# Reviewing a nanobody interface on a GNAT-family acetyltransferase

## The site and its chemical problem

The target is an alphaproteobacterial acetyltransferase of the GNAT family, enzymes that typically transfer an acetyl group from acetyl-CoA to a substrate. The chain used here may be one domain of a longer protein. The binder is a nanobody of 124 residues. Every structure and every outcome below was computed, not measured, so whether any of these designs binds in reality is unknown.

The site poses a mixed problem. It offers small helix alanines and a few greasy side chains, but also an acidic residue, several hydroxyls and stretches of exposed backbone. A binder must cover the greasy parts without stranding polar groups, and must do so with loops that fit closely around small features.

Target sequence: MPEVMVLPELTATPIAGSDPALAEALAAAHLPTEDLADPGRYFFVFSDASGAICGFGGYELPGGHALIRSMVVPETARGRGLGSAILAALLDKVTAAGAREAWLFTKHAAPFFSHRGFRARARYEVPPPVLATKQASSVCPITAVVMSRPLPV

Starting binder sequence: QVQLVESGGGLVQAGDSLTLSCAASGRTSRIKHMGWFRQHPGKEREFVASILGIADKLYYADSVKGRFTISRDDVKNMVYLQMNSLKPEDTAVYYCAAQDLVKLRSGFELKRYWGQGTQVTVSS

Structure prediction before any mutation:
């Protein structure tokens, strides 16, 4: 378990990949938007108790493995634990969906994920269904790190 | 920019009903979340009720559930707060608030806009 941390309580509400707010937020963060409407993508808006939007995030289940993707928070909300709360909610969802490991690709947030139980993996360790995703093909192999963590059974 | 104007406040007696209105103008097509907060004398603003437009979902503070109803008119860009069974504890300045998604050079911000507030006073 990570160190004890009081995470903000967030509500995850499912949204369509075609939702314009999702595409706007991802594009502003320079994250891929081309496959949002493809099947097998699950996206959520995360809000506080007032319904105010705190961020977005999603996942895929390629070959039954979890691929966490499209996590964004507002720039002014950094350092408030929102990213950790969104990640925890996504990990709970993919665990409930039967995944035993969570995977992700990141250019700049490896330290954030390392503190949350992820570790960097070599390309040959990545399950083939995860490598075949559009997420995997949309990242530069030199500048992006692939990471994984185990999930509880 | 978004501008918010509240109306409908006033002095009423306990048990009465009151409807607050909020008119949004400006670049309203990017508003993602809109609702009501209130501020009791000497206290910080607290949440009352809101609409998350993305998911068409309504939110209420526990203290107002069952008594207050939030609704909207998308054609007129209005949000309403119907307040029933008012109590002296509901006395506050009520603020309309909206959340807009603003693209930055890198990333985004969810900018909050506030109205000027409308006073609601509930006497015993």
């Amino acid at each position: 378990m990570p160190e004890v941390m009081v995470l903000p309580e967030l509500t995850a509400t499912p949204i369509a990949g075609s939702d314009p707010a999702l595409a706007e937020a991802l594009a502003a963060a320079h994250l891929p938007t081309e496959d949002l409407a493809d099947p097998g993508r699950y996206f959520f808006v995360f809000s506080d108790a007032s319904g105010a939007i705190c961020g977005f995030g999603g996942y895929e289940l390629p070959g039954g493995h979890a691929l966490i993707r499209s996590m964004v928070v507002p720039e002014t909300a950094r350092g408030r634990g929102l990213g950790s709360a969104i990640l925890a909610a996504l990990l709970d969802k993919v665990t409930a969906a039967g995944a035993r490991e969570a995977w992700l690709f990141t250019k700049h947030a490896a330290p954030f994920f390392s503190h949350r139980g992820f570790r960097a993996r070599a390309r040959y360790e990545v399950p083939p269904p995860v490598l075949a995703t559009k997420q995997a093909s949309s990242v530069c192999p030199i500048t992006a790190v692939v990471m994984s963590r185990p999930l509880p059974v | 920019q978004v501008q918010l104007v509240e109306s409908g406040g006033g002095l009423v007696q306990a048990g009465d009903s009151l409807t607050l209105s909020c008119a949004a103008s400006g670049r309203t097509s990017r508003i993602k979340h809109m609702g009501w907060f209130r501020q009791h004398p000497g206290k910080e603003r607290e949440f009352v009720a809101s609409i998350l437009g993305i998911a068409d979902k309504l939110y209420y503070a526990d203290s107002v559930k069952g008594r207050f109803t939030i609704s909207r008119d998308d054609v007129k860009n209005m949000v309403y707060l119907q307040m029933n069974s008012l109590k002296p504890e509901d006395t506050a300045v009520y603020y309309c608030a909206a959340q807009d998604l603003v693209k930055l050079r890198s990333g985004f911000e969810l900018k909050r806009y506030w109205g000027q507030g409308t006073q609601v006073t509930v006497s015993s």

Residue numbers simply count along each chain, so the binder's do not follow an antibody numbering scheme.

In the starting model, the binder's CDR1 and CDR2 lay over target residues Ala21, Val45, Ser47, Ser50, Gly51 and Ile53. Its CDR3 ran beside Ala25, Ala28, Pro74, Glu75 and Thr76. Binder Lys32 formed a salt bridge with target Glu24.

## CDR2 and CDR1 around Ile53 and Glu24

The first round tested leucine 52 to asparagine in CDR2. The leucine had packed on target Ile53, with polar Ser47 and the backbone of Gly51 close by. In this model, the mutation appears to leave the binder better at binding the target than the starting design, and it became the incumbent. Asn52 kept the Ile53 contact and added hydrogen bonds to Ser47 and to the Gly51 backbone, although binder Tyr59 gave up its own bond to Ser47. The likely reason is that an amide can satisfy polar groups that leucine could not.

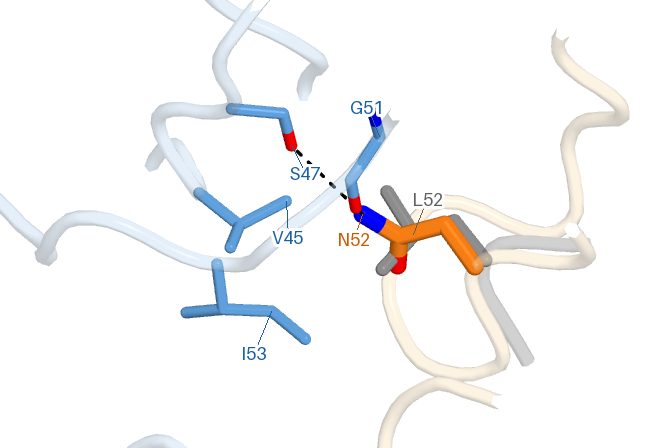
Leucine 52 to asparagine, shown with target residues Val45, Ser47, Gly51 and Ile53; the old side chain is gray, the new one orange and the target blue. Throughout, dashed lines are the polar contacts of just the one model drawn; only those that persist from model to model count as bonds in the text.

The next round changed lysine 32 to tyrosine in CDR1. The lysine had packed on target Ala21 and held the salt bridge to Glu24. The tyrosine variant's predicted engagement with the target likely remains steady relative to the incumbent, which was kept. Tyr32 still packed on Ala21 and replaced the salt bridge with a hydrogen bond to Glu24. The exchange of a charged contact for a polar one probably came out even.

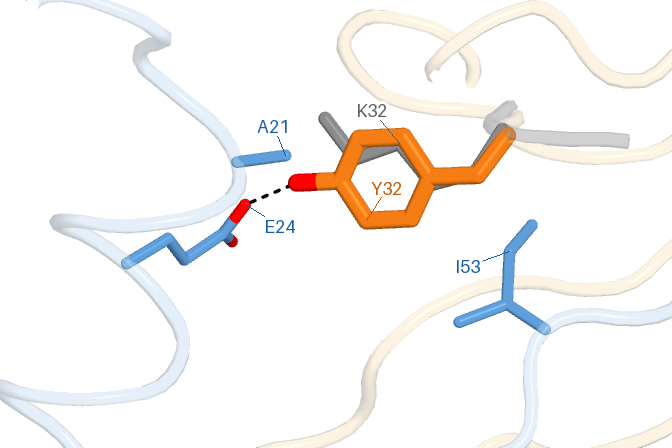
Lysine 32 to tyrosine, with target residues Ala21, Glu24 and Ile53.

## CDR3 beside the helix and Glu75

Serine 106 to glycine came next. This CDR3 serine sat only at the margin of the interface, near target Ala28, His30 and Glu75. Should the binder carry the glycine, its affinity for the target is predicted to hold steady, so the incumbent stayed. Gly106 hovered near the same residues, plus Ala29. The serine had made no firm contact, so there was probably little to lose.

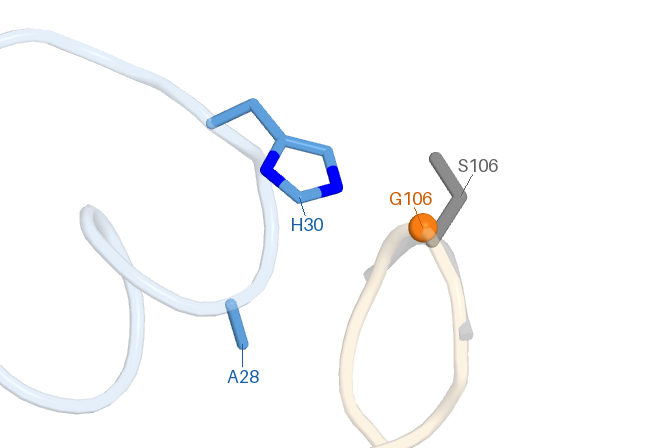
Serine 106 to glycine, with target residues Ala28 and His30.

The following round paired leucine 104 to valine with leucine 110 to glutamate, both in CDR3. Leu104 had packed on target Glu75, and Leu110 on Ile53 and Pro74. Per the run, the pair appears to compromise predicted binding, and it was dropped. Val104 made only marginal contact with Glu75. Glu110 lost both greasy contacts, and its backbone, not its side chain, hydrogen-bonded to Thr76. A charged residue in a nonpolar spot is a plausible cause, but the pair was never separated.

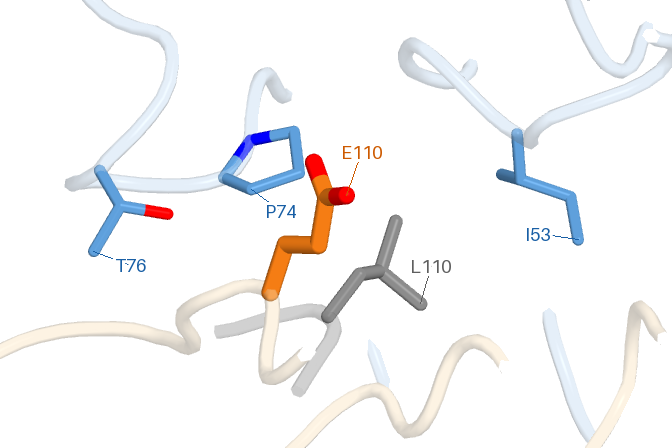
Leucine 110 to glutamate, with target residues Ile53, Pro74 and Thr76.

## Mutations spread across the loops

Three mutations then arrived together: isoleucine 54 to valine in CDR2, and leucine 101 to phenylalanine and glutamate 109 to aspartate in CDR3. Ile54 had packed on target Ala21, Val45, Ile53 and Phe56. Leu101 had touched Glu24, while Glu109 had packed on Thr76 and hydrogen-bonded to both its side chain and its backbone. In this model, the trio appears to leave the binder better at binding the target, and it became the new incumbent. Val54 lost only the Phe56 contact, Phe101 reached Ala25 as well as Glu24, and Asp109 kept the side-chain bond to Thr76 but not the backbone one. The wider reach of Phe101 may have helped, though nothing here divides the credit among the three.

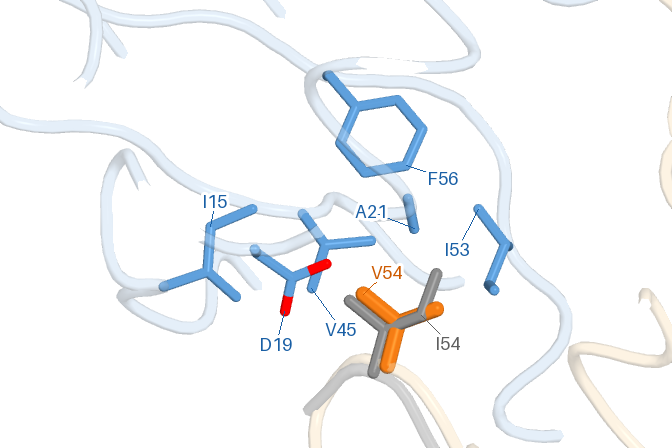
Isoleucine 54 to valine, with target residues Ile15, Asp19, Ala21, Val45, Ile53 and Phe56.

Another round combined histidine 33 to valine in CDR1 with aspartate 100 to lysine in CDR3. His33 had packed on target Gly51 and Ala52 and hydrogen-bonded to the backbone of Ser50 and Ala52. Asp100 had no steady contact. The double variant's engagement with the target likely intensifies, according to the prediction, and it replaced the incumbent. Val33 gave up the hydrogen bonds and packed on Ile53 instead, Lys100 still touched nothing steadily, and binder Arg30 now packed on Glu24. A nonpolar side chain suits Ile53, and an added positive charge may favor an acidic neighborhood, but the two effects were not isolated.

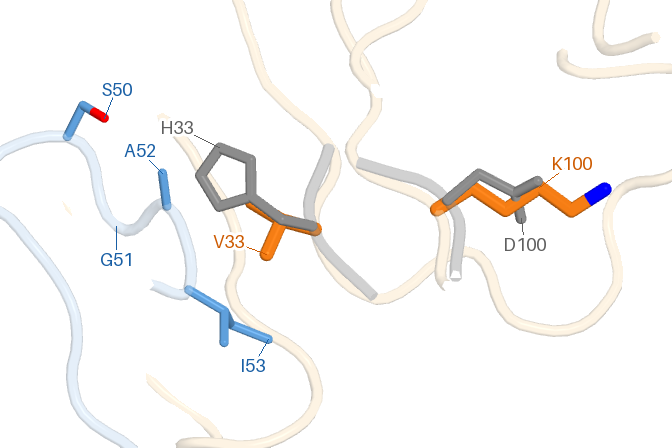
Histidine 33 to valine with aspartate 100 to lysine, alongside target residues Ser50, Gly51, Ala52 and Ile53.

## CDR3 residues 110, 101 and 103

Leucine 110 to arginine was tested alone. In the incumbent, the leucine packed on target Ile53 and Pro74. Should the binder carry the arginine, its affinity for the target is predicted to fall sharply, and the incumbent stayed. Arg110 kept Pro74 and gained a hydrogen bond to the Ile53 backbone, but the whole binding pose shifted. Phe101 lost Glu24 and Ala25, and Phe108 lost Ala25. The long, charged side chain probably could not be accommodated where leucine had sat.

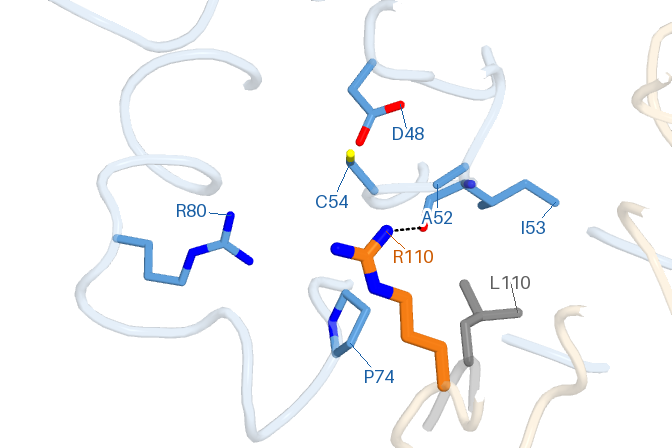
Leucine 110 to arginine, with target residues Asp48, Ala52, Ile53, Cys54, Pro74 and Arg80.

Phenylalanine 101 back to leucine was then joined by lysine 103 to proline. Phe101 packed on target Glu24 and Ala25, and Lys103 on Ala28. Per the run, the pair appears to be neutral for predicted binding, and it was not carried forward. Leu101 kept both of the phenylalanine's contacts, while Pro103 had only a marginal one with Ala28. Lys32 regained Ala21, and the backbone of Arg105 hydrogen-bonded to His30. Those small gains may have offset the loss at 103.

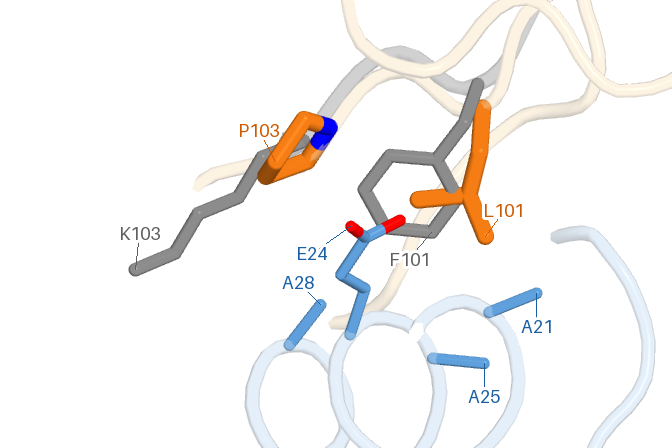
Phenylalanine 101 to leucine with lysine 103 to proline, near target residues Ala21, Glu24, Ala25 and Ala28.

## The CDR2 tip and residue 52

A CDR2 pair followed: valine 54 to alanine and alanine 55 to isoleucine. Val54 packed on target Ala21, Val45 and Ile53, and Ala55 on Thr13. In this model, the pair appears to leave the binder worse at binding the target, and it was set aside. Ala54 was left with marginal contact to Asp19 and Ile53, while Ile55 held Thr13 and added Val45. The bulk gained at 55 apparently did not make up for the bulk lost at 54, though the pair cannot show how each acted alone.

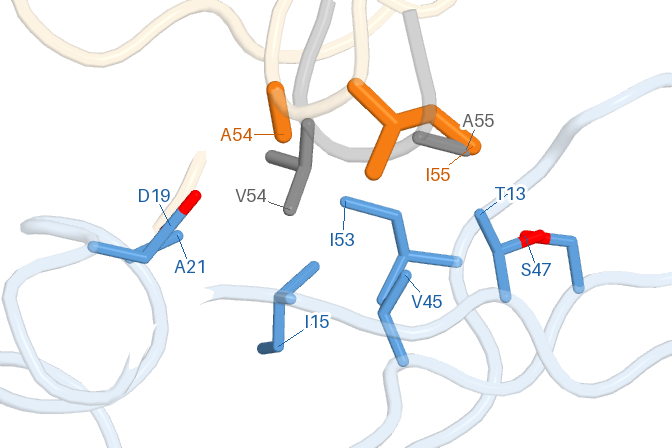
Valine 54 to alanine with alanine 55 to isoleucine, and target residues Thr13, Ile15, Asp19, Ala21, Val45, Ser47 and Ile53.

Alanine 55 was next changed by itself, to tyrosine. The alanine's one contact was with target Thr13. The tyrosine variant's engagement with the target likely fades, and by a large margin in the prediction, so the incumbent held. Tyr55 found no steady partner on the target, and neighboring Val54 lost its contact with Val45. The likely explanation is size: a large ring did not fit where a methyl group had.

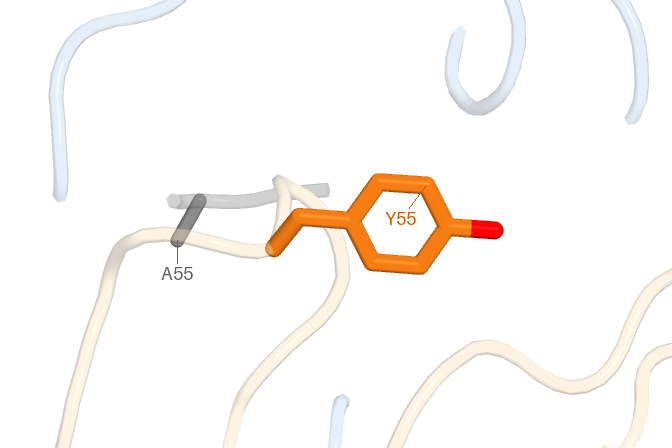
Alanine 55 to tyrosine, with the old binder laid onto the new pose; no target residue is close enough to be drawn.

Asparagine 52 to tyrosine revisited the first position. Asn52 hydrogen-bonded to target Ser47 and to the Gly51 backbone, and packed on Ile53. Should the binder carry the tyrosine, its affinity for the target is predicted to fall heavily, and the incumbent was retained. Tyr52 made real contacts of its own, with a hydrogen bond to Asp19 and packing on Asp19, Val45 and Ile53. It gave up both of the asparagine's hydrogen bonds, however, and Val54 lost Ala21. The bulkier ring probably disturbed a compact polar arrangement.

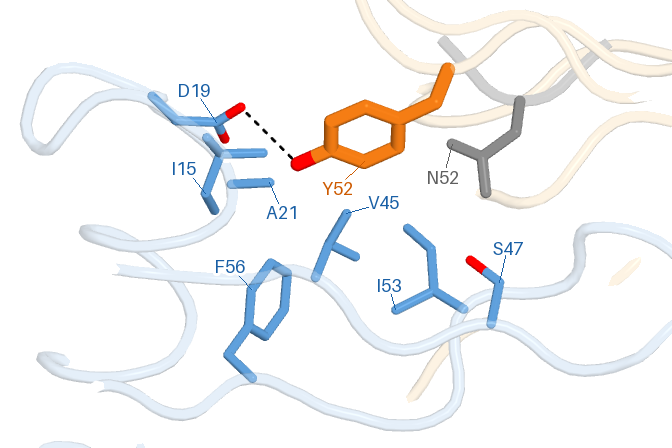
Asparagine 52 to tyrosine, with target residues Ile15, Asp19, Ala21, Val45, Ser47, Ile53 and Phe56.

## Greasy side chains in CDR3, and CDR1 residue 33

Phenylalanine 101 to methionine tested another nonpolar shape against target Glu24 and Ala25. Per the run, this mutation appears to be neutral for predicted binding, leaving the incumbent in place. Met101 kept both contacts and added Phe56, while Lys32 touched Ala21. The position seems to need nonpolar cover more than an aromatic ring.

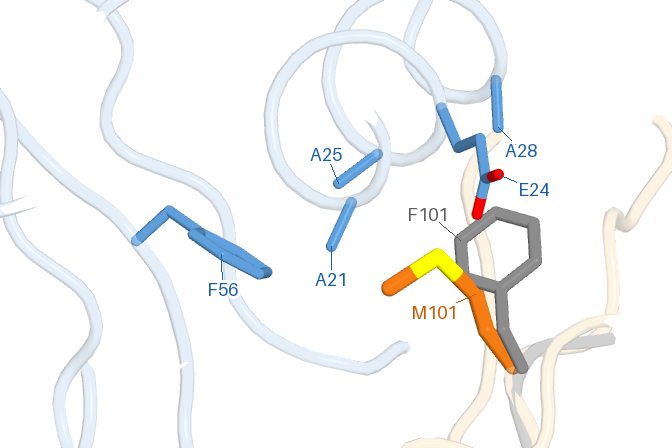
Phenylalanine 101 to methionine, with target residues Ala21, Glu24, Ala25, Ala28 and Phe56.

Valine 33 to proline and leucine 110 to methionine were made together. Val33 packed on target Ile53, and Leu110 on Ile53 and Pro74. In this model, the pair appears to leave the binder much worse at binding the target, and it was rejected. Both new residues kept those same contacts. The losses lay elsewhere: Lys32 lost its salt bridge to Glu24, and Gln99 came off Ile53. Proline's rigidity may have disturbed CDR1 next to Lys32, but the pair does not isolate it.

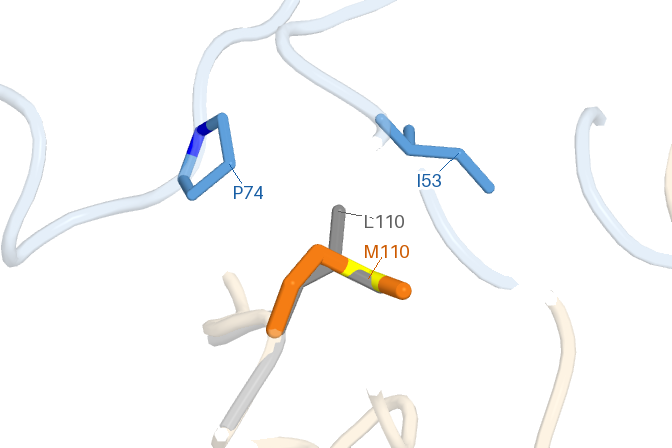
Leucine 110 to methionine, with target residues Ile53 and Pro74.

Leucine 110 to phenylalanine was a single mutation at the same contact with target Ile53 and Pro74. The variant's predicted engagement with the target likely remains steady, and the incumbent stayed. Phe110 packed on the same two residues, Phe108 added Ala28, and Asp109 gained contacts with Glu75. One uncharged, greasy side chain seems to have stood in for another.

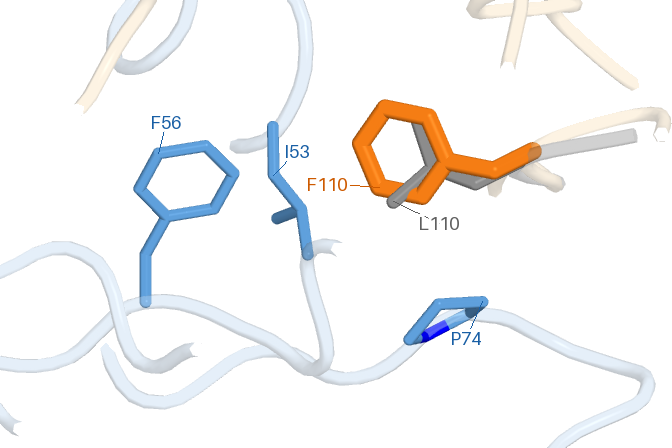
Leucine 110 to phenylalanine, with target residues Ile53, Phe56 and Pro74.

## Residues 59, 108, 101, 106 and 99

Tyrosine 59 to phenylalanine in CDR2 was combined with phenylalanine 108 to asparagine in CDR3. Tyr59 packed on target Ser50 and Gly51. Phe108 packed on Ala25, Val72, Val73 and Pro74, and its backbone paired with that of Glu75. Should the binder carry both, its affinity for the target is predicted to fall by a large amount, and the incumbent stayed. The model no longer placed the binder with confidence, so no new contacts can be read. Putting a polar side chain where a large greasy one had covered four residues is the likelier culprit, but that is an inference from a pair.

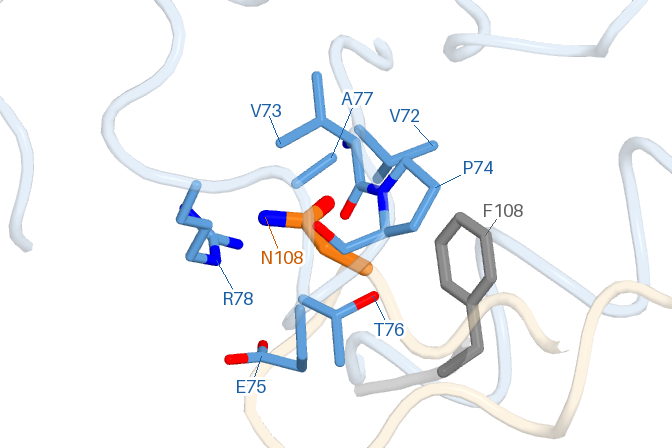
Phenylalanine 108 to asparagine, laid onto the earlier design's pose, with target residues Val72, Val73, Pro74, Glu75, Thr76, Ala77 and Arg78.

Phenylalanine 101 to leucine returned, this time with serine 106 to glycine. Phe101 packed on target Glu24 and Ala25, and Ser106 lay at the fringe near Ala28 and Glu75. Per the run, the combination appears to be neutral for predicted binding, and it was not adopted. Leu101 kept Glu24 but lost Ala25, Lys32 gained Ala21, and Gly106 remained peripheral. The changes were small and probably balanced out.

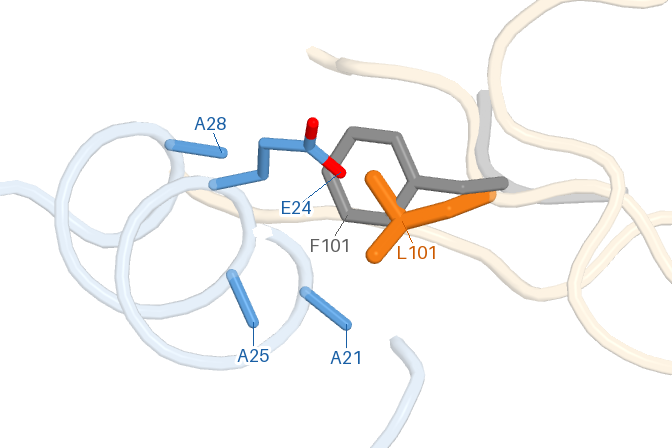
Phenylalanine 101 to leucine, with target residues Ala21, Glu24, Ala25 and Ala28.

Glutamine 99 to phenylalanine addressed the base of CDR3. The glutamine packed on target Ala52 and Ile53, and its side chain hydrogen-bonded to the Ile53 backbone. In this model, the mutation appears to leave the binder far worse at binding the target, so the incumbent was kept. The predicted pose was again too uncertain to yield contacts. Phenylalanine cannot make the glutamine's side-chain hydrogen bond and is bulkier, and either could account for the result.

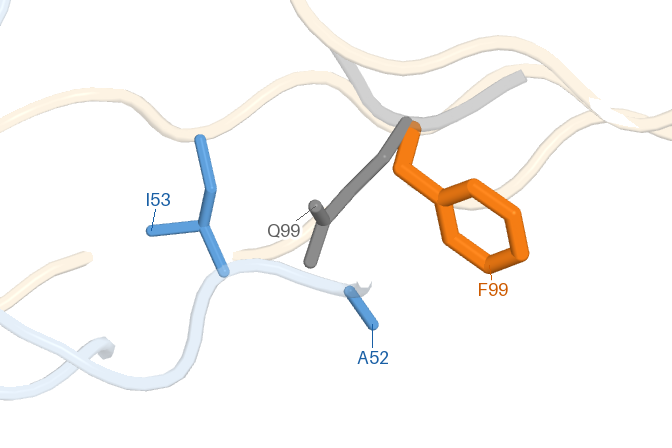
Glutamine 99 to phenylalanine, laid onto the earlier design's pose, with target residues Ala52 and Ile53.

## What this target wants from a binder

The best design was the one carrying asparagine 52, valine 54, phenylalanine 101, aspartate 109, valine 33 and lysine 100. It was predicted to bind far better than the starting design.

Final binder sequence: QVQLVESGGGLVQAGDSLTLSCAASGRTSRIKVMGWFRQHPGKEREFVASINGVADKLYYADSVKGRFTISRDDVKNMVYLQMNSLKPEDTAVYYCAAQKFVKLRSGFDLKRYWGQGTQVTVSS

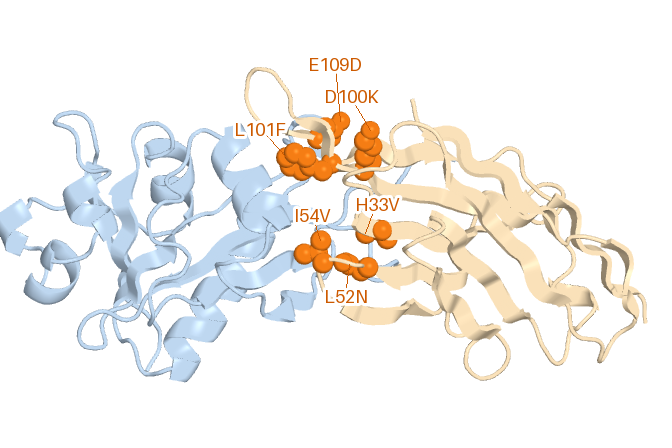
The whole final complex, with the target pale blue, the binder pale orange and the side chains that differ from the start as orange spheres.

The predictions favor a compact, polar side chain at binder position 52: asparagine reached target Ser47 and the Gly51 backbone, while leucine did less well and tyrosine much worse. Glutamine 99 deserves protection, since it pairs packing on Ala52 and Ile53 with a backbone hydrogen bond, and phenylalanine was a poor substitute.

Position 110 wants an uncharged, greasy side chain against Ile53 and Pro74. Leucine and phenylalanine were equivalent and arginine was costly; glutamate and methionine appeared only in losing pairs, so their own effects remain open. Position 101 accepted phenylalanine or methionine, and leucine within neutral pairs. Phenylalanine 108 covers the largest greasy patch and is best kept, although its replacement was tested only alongside a change at 59.

In CDR2, position 55 should stay small beside Thr13. Valine at 54 and valine at 33 both belong to improved designs, but each arrived with other mutations. Near Glu24, a positive charge or a hydrogen-bonding group is the sensible choice: lysine and tyrosine at 32 came out level, and in the final model Arg30 also formed a salt bridge there. Position 106 has room for variation, as its glycine was neutral both times.

Above all, the predictions advise against bulk in the tight CDR2 contacts and charge against Ile53 and Pro74. A new contact is no guarantee of a gain, as tyrosine 52 and arginine 110 showed: each made new bonds while upsetting its surroundings.